# A helical minibinder on a bacterial SRPBCC domain

The binder covered a largely aromatic surface of a bacterial SRPBCC domain-containing protein, where helices rich in tryptophan and tyrosine met short strands and neighbouring loops.

Target sequence: MDTSTIPGFGLGVRSLVKTMEVAALPDDVWAAWTSNEGITSWWGPAAVNIELRIGGAYEILFSLDPPEGERGSEGCRVLAYVPGESLSFTWNAPPHLPLRSSNTWVVLSFDDAGSGRTAVRLVHTGFLDGPDWDDYMAYFDSAWGYVLDLLRDHWS

Starting binder: SLKEKLKKVEEKAKKKGLDPKRVANLMLLYGLDKIEKMTEEELEEKAKKSSAEKKVKEEYEKIK

Here is the predicted structure of the unmutated complex.
Amino acid sequence: MDTSTIPGFGLGVRSLVKTMEVAALPDDVWAAWTSNEGITSWWGPAAVNIELRIGGAYEILFSLDPPEGERGSEGCRVLAYVPGESLSFTWNAPPHLPLRSSNTWVVLSFDDAGSGRTAVRLVHTGFLDGPDWDDYMAYFDSAWGYVLDLLRDHWS
Amino acid sequence: SLKEKLKKVEEKAKKKGLDPKRVANLMLLYGLDKIEKMTEEELEEKAKKSSAEKKVKEEYEKIK
Repeated sequence: MDTSTIPGFGLGVRSLVKTMEVAALPDDVWAAWTSNEGITSWWGPAAVNIELRIGGAYEILFSLDPPEGERGSEGCRVLAYVPGESLSFTWNAPPHLPLRSSNTWVVLSFDDAGSGRTAVRLVHTGFLDGPDWDDYMAYFDSAWGYVLDLLRDHWS
Repeated sequence: SLKEKLKKVEEKAKKKGLDPKRVANLMLLYGLDKIEKMTEEELEEKAKKSSAEKKVKEEYEKIK
């Protein structure tokens, strides 16, 4: 899995980039990210609330054991999409790290890689400078690795 | 290393027969360092608490 940090375009922010291939068609991989049933099928969180519209909810709750607001991506929203091609949503720090009120965002791209496969590119951006932001980026460098391994394994 | 920490977590999960997806979601919630330091019994307890299909359905309906 390819990982890197890059400067944000003209905004003074940093990005993580992850790339991988999965053994499914772009429409199927995109659909797996864009519905409650899709996320549940491969990611398997405790709860999902996705409303696929601009400004709709994009909430993935890792466990219901903690109090509300401390369960996952509460408050995250859909930013943009092109069916079968792309999806973008806001994303927040996990409950155990500071900076949860400071939004970052994710851009996913799904490209036909031939032979019934999709090239997935995930860009997580909006990270500012500072040690808390460094910890946040390090967490997501690892966390997106776990998540994308689940995605790959879903069709393997 | 990261790989060694993940291997330790995976070994504990396998020994207790825990669902890999639930363990991954716990790592997202608490962080790999904290999960790696848990005993097998602590990890099992946390994973079982997060696993009820009825609870997931009820929370899904609440957030619609």

All structures and binding outcomes described here were computed, and none was measured. Each variant was built on the incumbent, the best design so far, and compared with it.

## The second helix and its surroundings

With G31T and V56I, predicted binding was weaker. The binder's loop residue Gly31 had grazed the target's His96, while its Val56 rested on the target's Ala46. Both replacements added bulk, and the variant had no reliable pose to show which mattered.

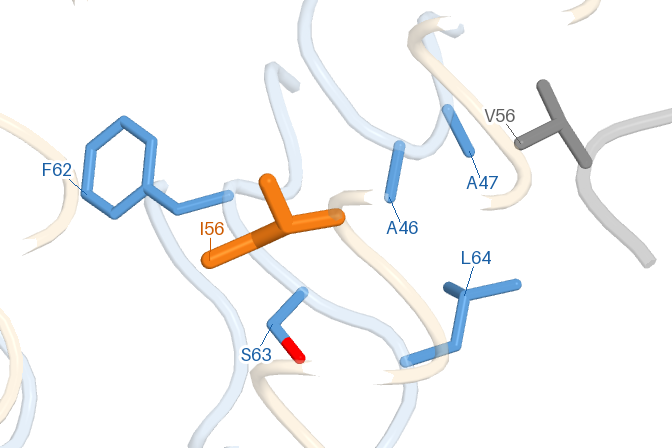
V56I overlaid on the earlier pose near Ala46 and Leu64, with the old side chain gray, the new one orange and target residues blue. Each close-up shows one of several predicted models, with close polar atoms joined by dashes; the text counts only contacts that most of the models share.

M27I and K49H raised predicted affinity and were carried forward. In the binder's second helix, Ile27 lay against the target's Tyr146 as methionine had, while neither lysine nor histidine at binder position 49 made a lasting contact. The contacts did not explain the gain.

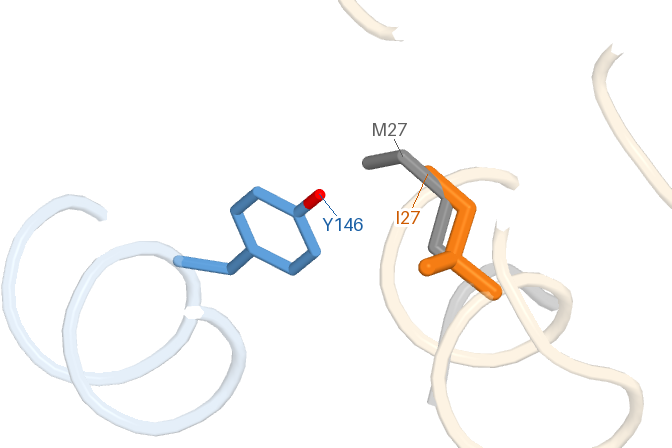
M27I beside the target's Tyr146.

N25Q with Y30F was predicted to be very damaging. The binder's Asn25 had hydrogen-bonded to the target's Trp43 and to the backbone of Trp43 and Gly44, whereas its Tyr30 only brushed the target. No convincing pose remained, perhaps because the longer glutamine overshot those partners.

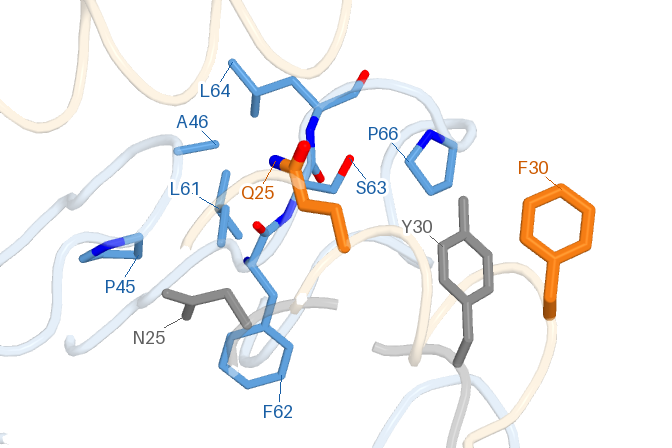
N25Q and Y30F overlaid on the earlier pose near the target's Pro45, Phe62 and Pro66.

Predicted affinity was far lower with L29Y and V56I. The binder's Leu29 had nestled among the target's Phe62, Ser63, Pro66, Arg71 and Pro95, and its Val56 had been touching the target's Leu64. Tyrosine may have fitted that hollow poorly, but no pose was well defined, and V56I had featured in an earlier loss.

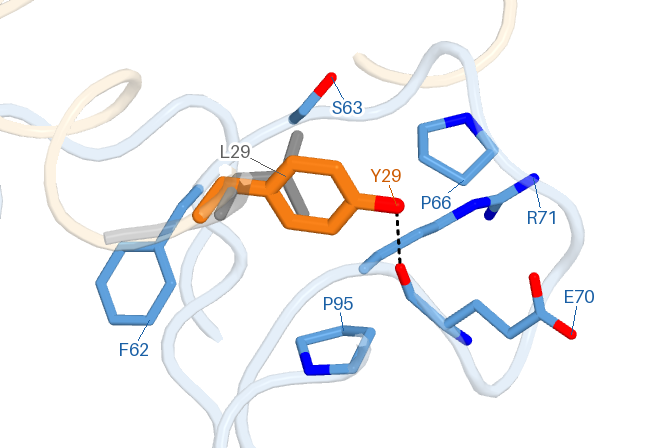
L29Y among the target's Phe62, Pro66, Arg71 and Pro95.

N25A alone was predicted to weaken binding greatly. Alanine could not supply the hydrogen bonds that the binder's asparagine made around the target's Trp43 and Gly44, and the complex lost its definition. That amide appeared to anchor the helix.

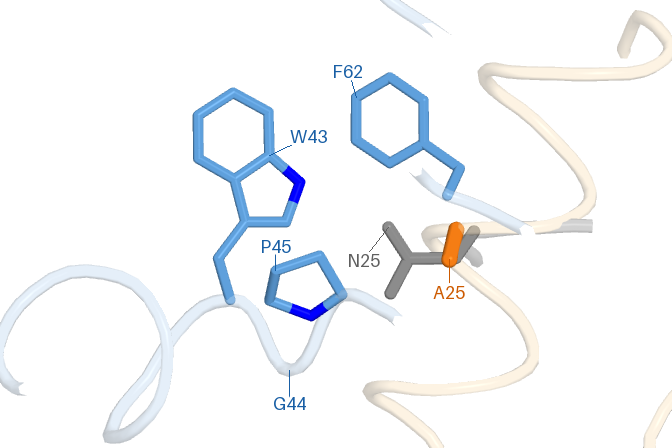
N25A beside the target's Trp43, Gly44, Pro45 and Phe62.

K21R with N25E gave much weaker predicted binding. The binder's Lys21 had hydrogen-bonded to the backbone of the target's Ser41 and leaned on its Trp42. Arginine kept the charge, but glutamate at binder position 25 could not donate hydrogen bonds as asparagine did, a plausible reason why no dependable pose emerged.

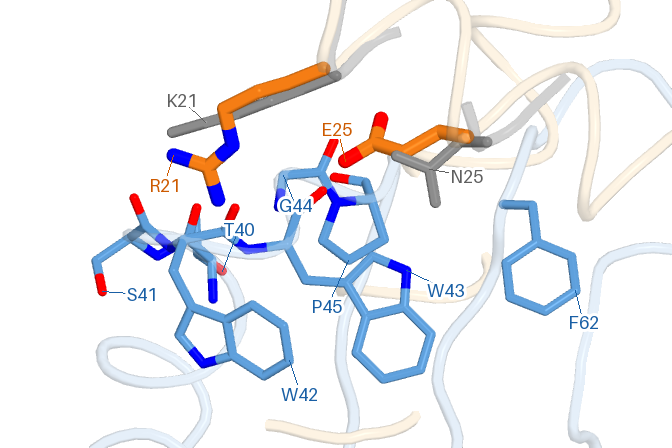
K21R and N25E overlaid on the earlier pose along the target's Ser41 to Gly44.

## The flanks of the site

I27T and E53N were predicted to be very harmful. The binder's Ile27 had covered the target's Tyr146, and its Glu53 had hydrogen-bonded to the backbone of the target's Leu64, despite the like charge of nearby Asp65. Less hydrophobic cover or a shorter reach could each have contributed, but the new pose was too uncertain to tell.

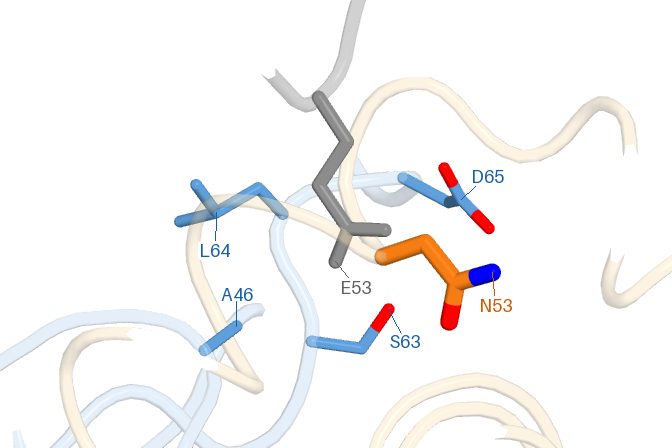
E53N overlaid on the earlier pose near the target's Leu64 and Asp65.

L32I and V56S were predicted to strengthen binding, and this variant became the incumbent. The binder's Leu32 had skimmed the target's Tyr146 and its Val56 had touched the target's Leu64, yet neither new residue made a steady contact. The gain was unexplained, though the valine's packing was evidently dispensable.

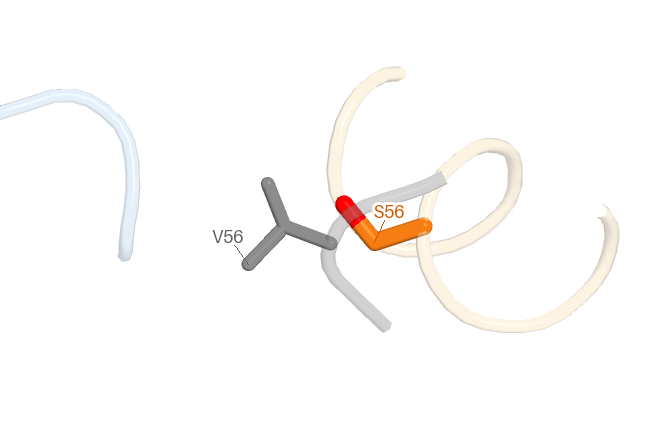
V56S with the old binder overlaid on the new pose and no target residue close enough to draw.

## The aromatic centre and adjoining loops

For L29F with Y30L, predicted affinity was much lower. The binder again gave up Leu29, seated between the target's Phe62 and Pro95, along with the lightly engaged Tyr30. No credible pose was found, consistent with a hollow ill suited to aromatic rings.

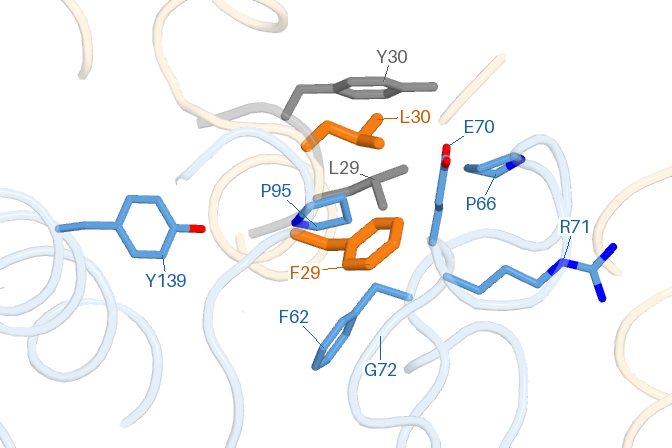
L29F and Y30L near the target's Phe62, Arg71, Pro95 and Tyr139.

K21R with Y30F was predicted to weaken binding. The binder's Arg21 kept the bond to the target's Ser41 backbone but traded Trp42 for Trp43 and Leu150. Binder Phe30 stayed peripheral, and Asn25 lost its packing on the target's Pro45. Since a pose survived here, the earlier collapses involving these replacements more likely arose at binder position 25.

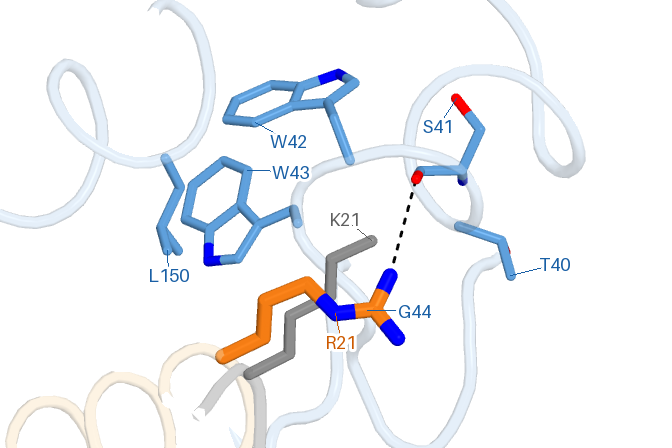
K21R beside the target's Ser41, Trp42, Trp43 and Leu150.

Predicted binding was far weaker with K21Y and N25F, and the pose became indeterminate. Bulky rings displaced the binder's polar groups facing the target's Ser41 to Gly44 backbone. Despite the tryptophans there, this edge seemed to need well-placed hydrogen-bond donors.

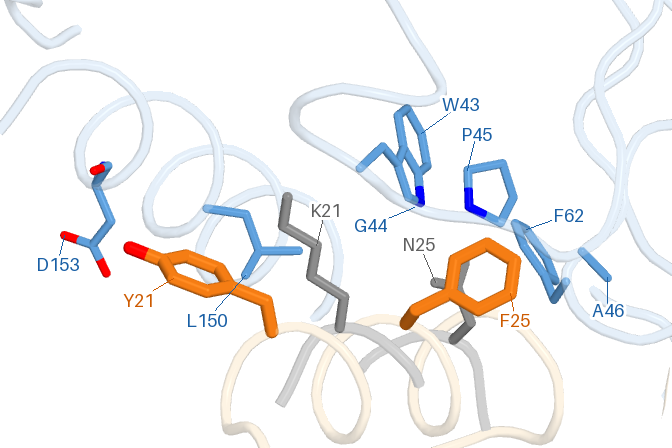
K21Y and N25F overlaid on the earlier pose near the target's Trp43, Phe62 and Leu150.

L2H and Y30Q lowered predicted affinity sharply. In the binder's first helix, His2 met the target's Ser142 as leucine had. Binder Gln30 still grazed the target's His96 but no longer Pro66, and Asn25 slipped off the target's Pro45. These small shifts hardly accounted for so large a loss.

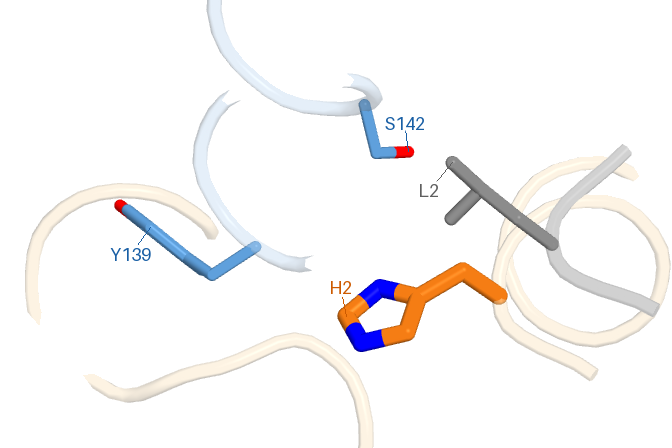
L2H near the target's Tyr139 and Ser142, with the old binder overlaid on the new pose.

P20S with L28E was predicted to be highly damaging. The binder's Pro20 had no stable contact, but its Leu28 had sat in a pocket formed by the target's Trp43, Phe62, Ala143 and Val147. Burying a carboxylate there would be costly, which probably explained the absence of a settled pose.

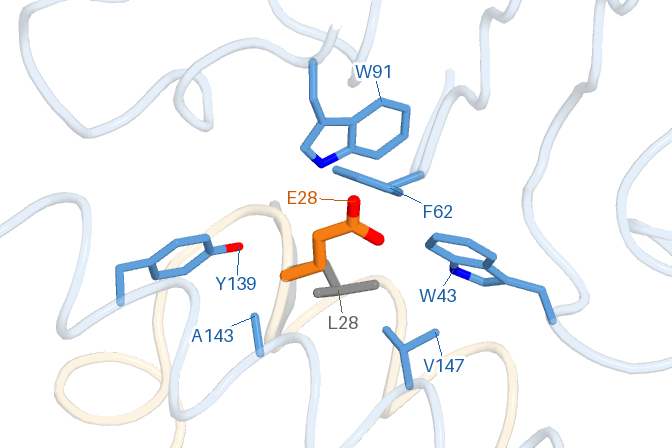
L28E overlaid on the earlier pose among the target's Trp43, Phe62, Ala143 and Val147.

L29V and Y30P left predicted binding much weaker, with no trustworthy pose. Valine at binder position 29 had less reach toward the target's Phe62 and Pro95 than leucine, and the adjacent proline could have distorted the end of the helix.

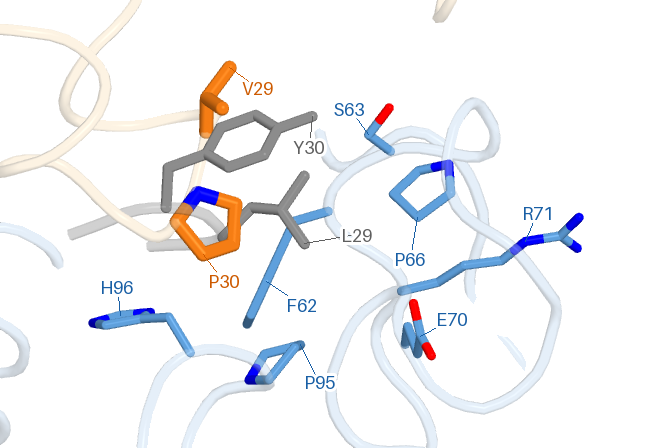
L29V and Y30P overlaid on the earlier pose near the target's Phe62, Pro95 and His96.

S50Y with E53I was predicted to be harmful. The binder's Ser50 had scarcely reached the target, whereas Tyr50 packed on the target's Phe62 and Ser63 and hydrogen-bonded to the Phe62 backbone. However, binder Ile53 lost glutamate's hold on the target's Leu64, and the pose shifted. The new contacts apparently did not compensate.

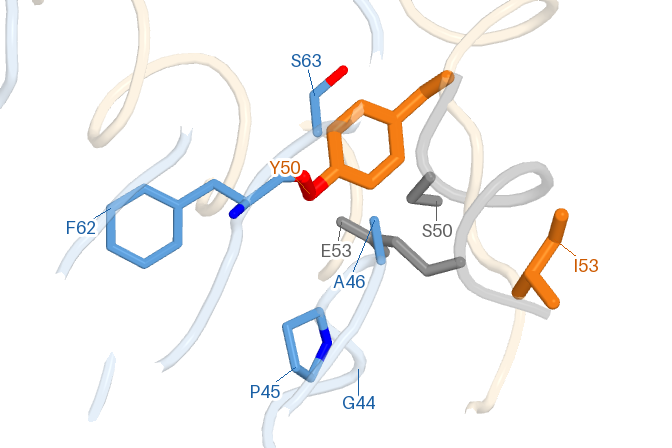
S50Y and E53I near the target's Ala46, Phe62 and Ser63, with the old binder overlaid on the new pose.

L28M alone was predicted to be advantageous and was kept. The binder's Met28 retained leucine's pocket contacts and also reached the target's Phe140 and Trp144, suggesting that the longer, flexible chain filled the cavity better. As the pose shifted, binder Lys21 gained the target's Trp43 and Leu150, while Asn25 and Leu29 lost hydrogen bonds to the Trp43 backbone and His96, respectively.

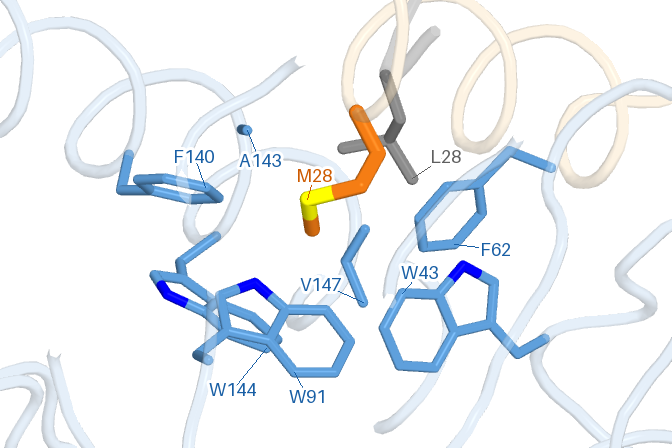
L28M among the target's Trp43, Phe62, Phe140 and Trp144.

## The rim of the interface

With I27Y and S50Q, predicted affinity was lower. The binder's Tyr27 stayed on the target's Tyr146, left Ala143, packed on Tyr139 and hydrogen-bonded to Ser142. Binder Leu2 and Ile32 both lost Ser142, perhaps crowded out by the ring, while Gln50 remained as marginal as serine.

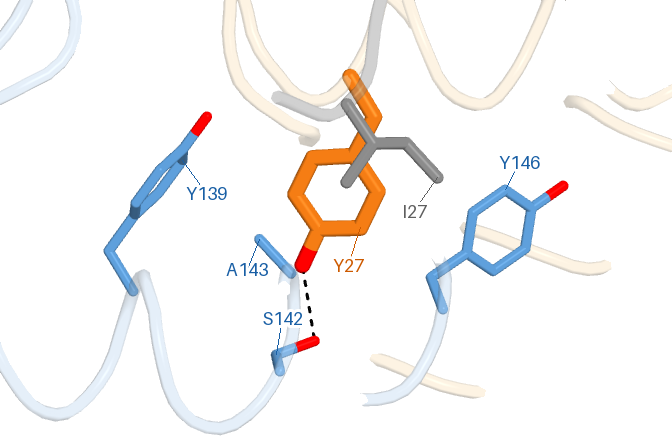
I27Y beside the target's Tyr139, Ser142, Ala143 and Tyr146.

R22Q and I35L gave stronger predicted binding and passed into the incumbent. Neither position, in the binder's second and third helices, held a steady contact before or after. Binder Lys34 gained the target's His96 and Ile32 lost the target's Ser142, so any benefit was presumably indirect.

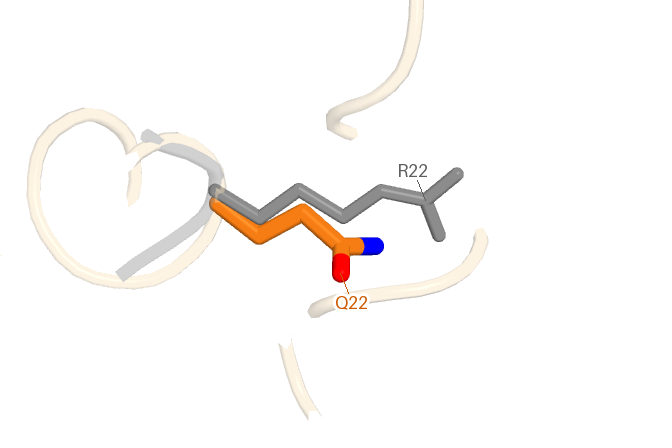
R22Q with no target residue close enough to draw.

G31A with Y60M was predicted to weaken binding severely, leaving the pose unresolved. The backbone of binder Gly31 had hydrogen-bonded to the target's Tyr139, and Tyr60, in the binder's last helix, had covered the target's Ala47 and Val48. As with threonine earlier, a side chain may have strained the glycine turn, though losing the ring could also have mattered.

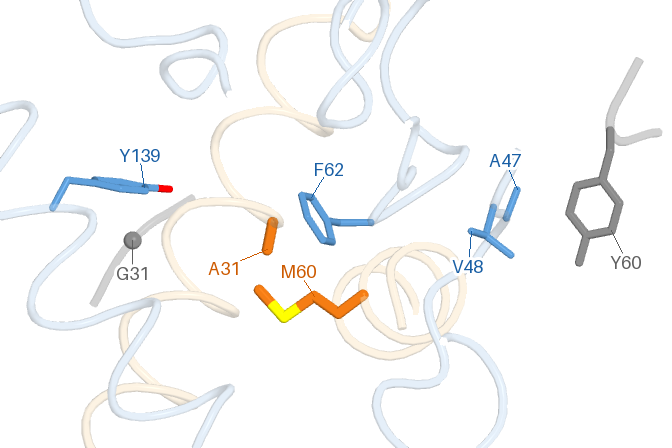
G31A and Y60M overlaid on the earlier pose near the target's Ala47, Val48 and Tyr139.

## The whole interface

The best design carried R22Q, M27I, L28M, L32I, I35L, K49H and V56S. Its predicted binding was far stronger than that of the starting binder, and its interface was modelled with confidence.

Final binder: SLKEKLKKVEEKAKKKGLDPKQVANLIMLYGIDKLEKMTEEELEEKAKHSSAEKKSKEEYEKIK

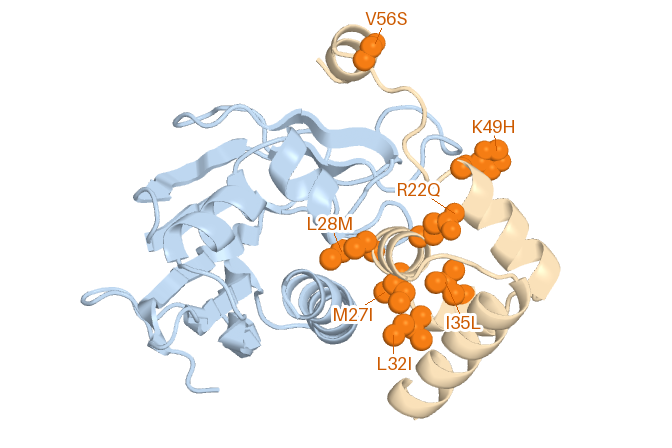
The final complex, with the target pale blue, the binder pale orange and side chains that differ from the start as orange spheres.

The predictions favored an interface built on the binder's second helix. Position 28 called for a flexible hydrophobic side chain, best methionine among those tried, in the pocket lined by the target's Trp43, Phe62, Phe140 and Trp144. Position 25 suited asparagine, hydrogen-bonding to the target's Trp43 and Gly44. Single replacements supported both preferences.

On the less certain evidence of paired replacements, the models preferred binder Lys21 at the target's Ser41 backbone, Ile27 against Tyr146, and Leu29 between Phe62 and Pro95. They also favored keeping binder Tyr30 and Gly31, whose backbones bonded to the target's Tyr139. Binder variants fared poorly with a charge at position 28, any tested substitute for Asn25, a ring or a shorter chain at 29, or isoleucine at 56. Extra contacts at the rim did not by themselves ensure higher predicted affinity.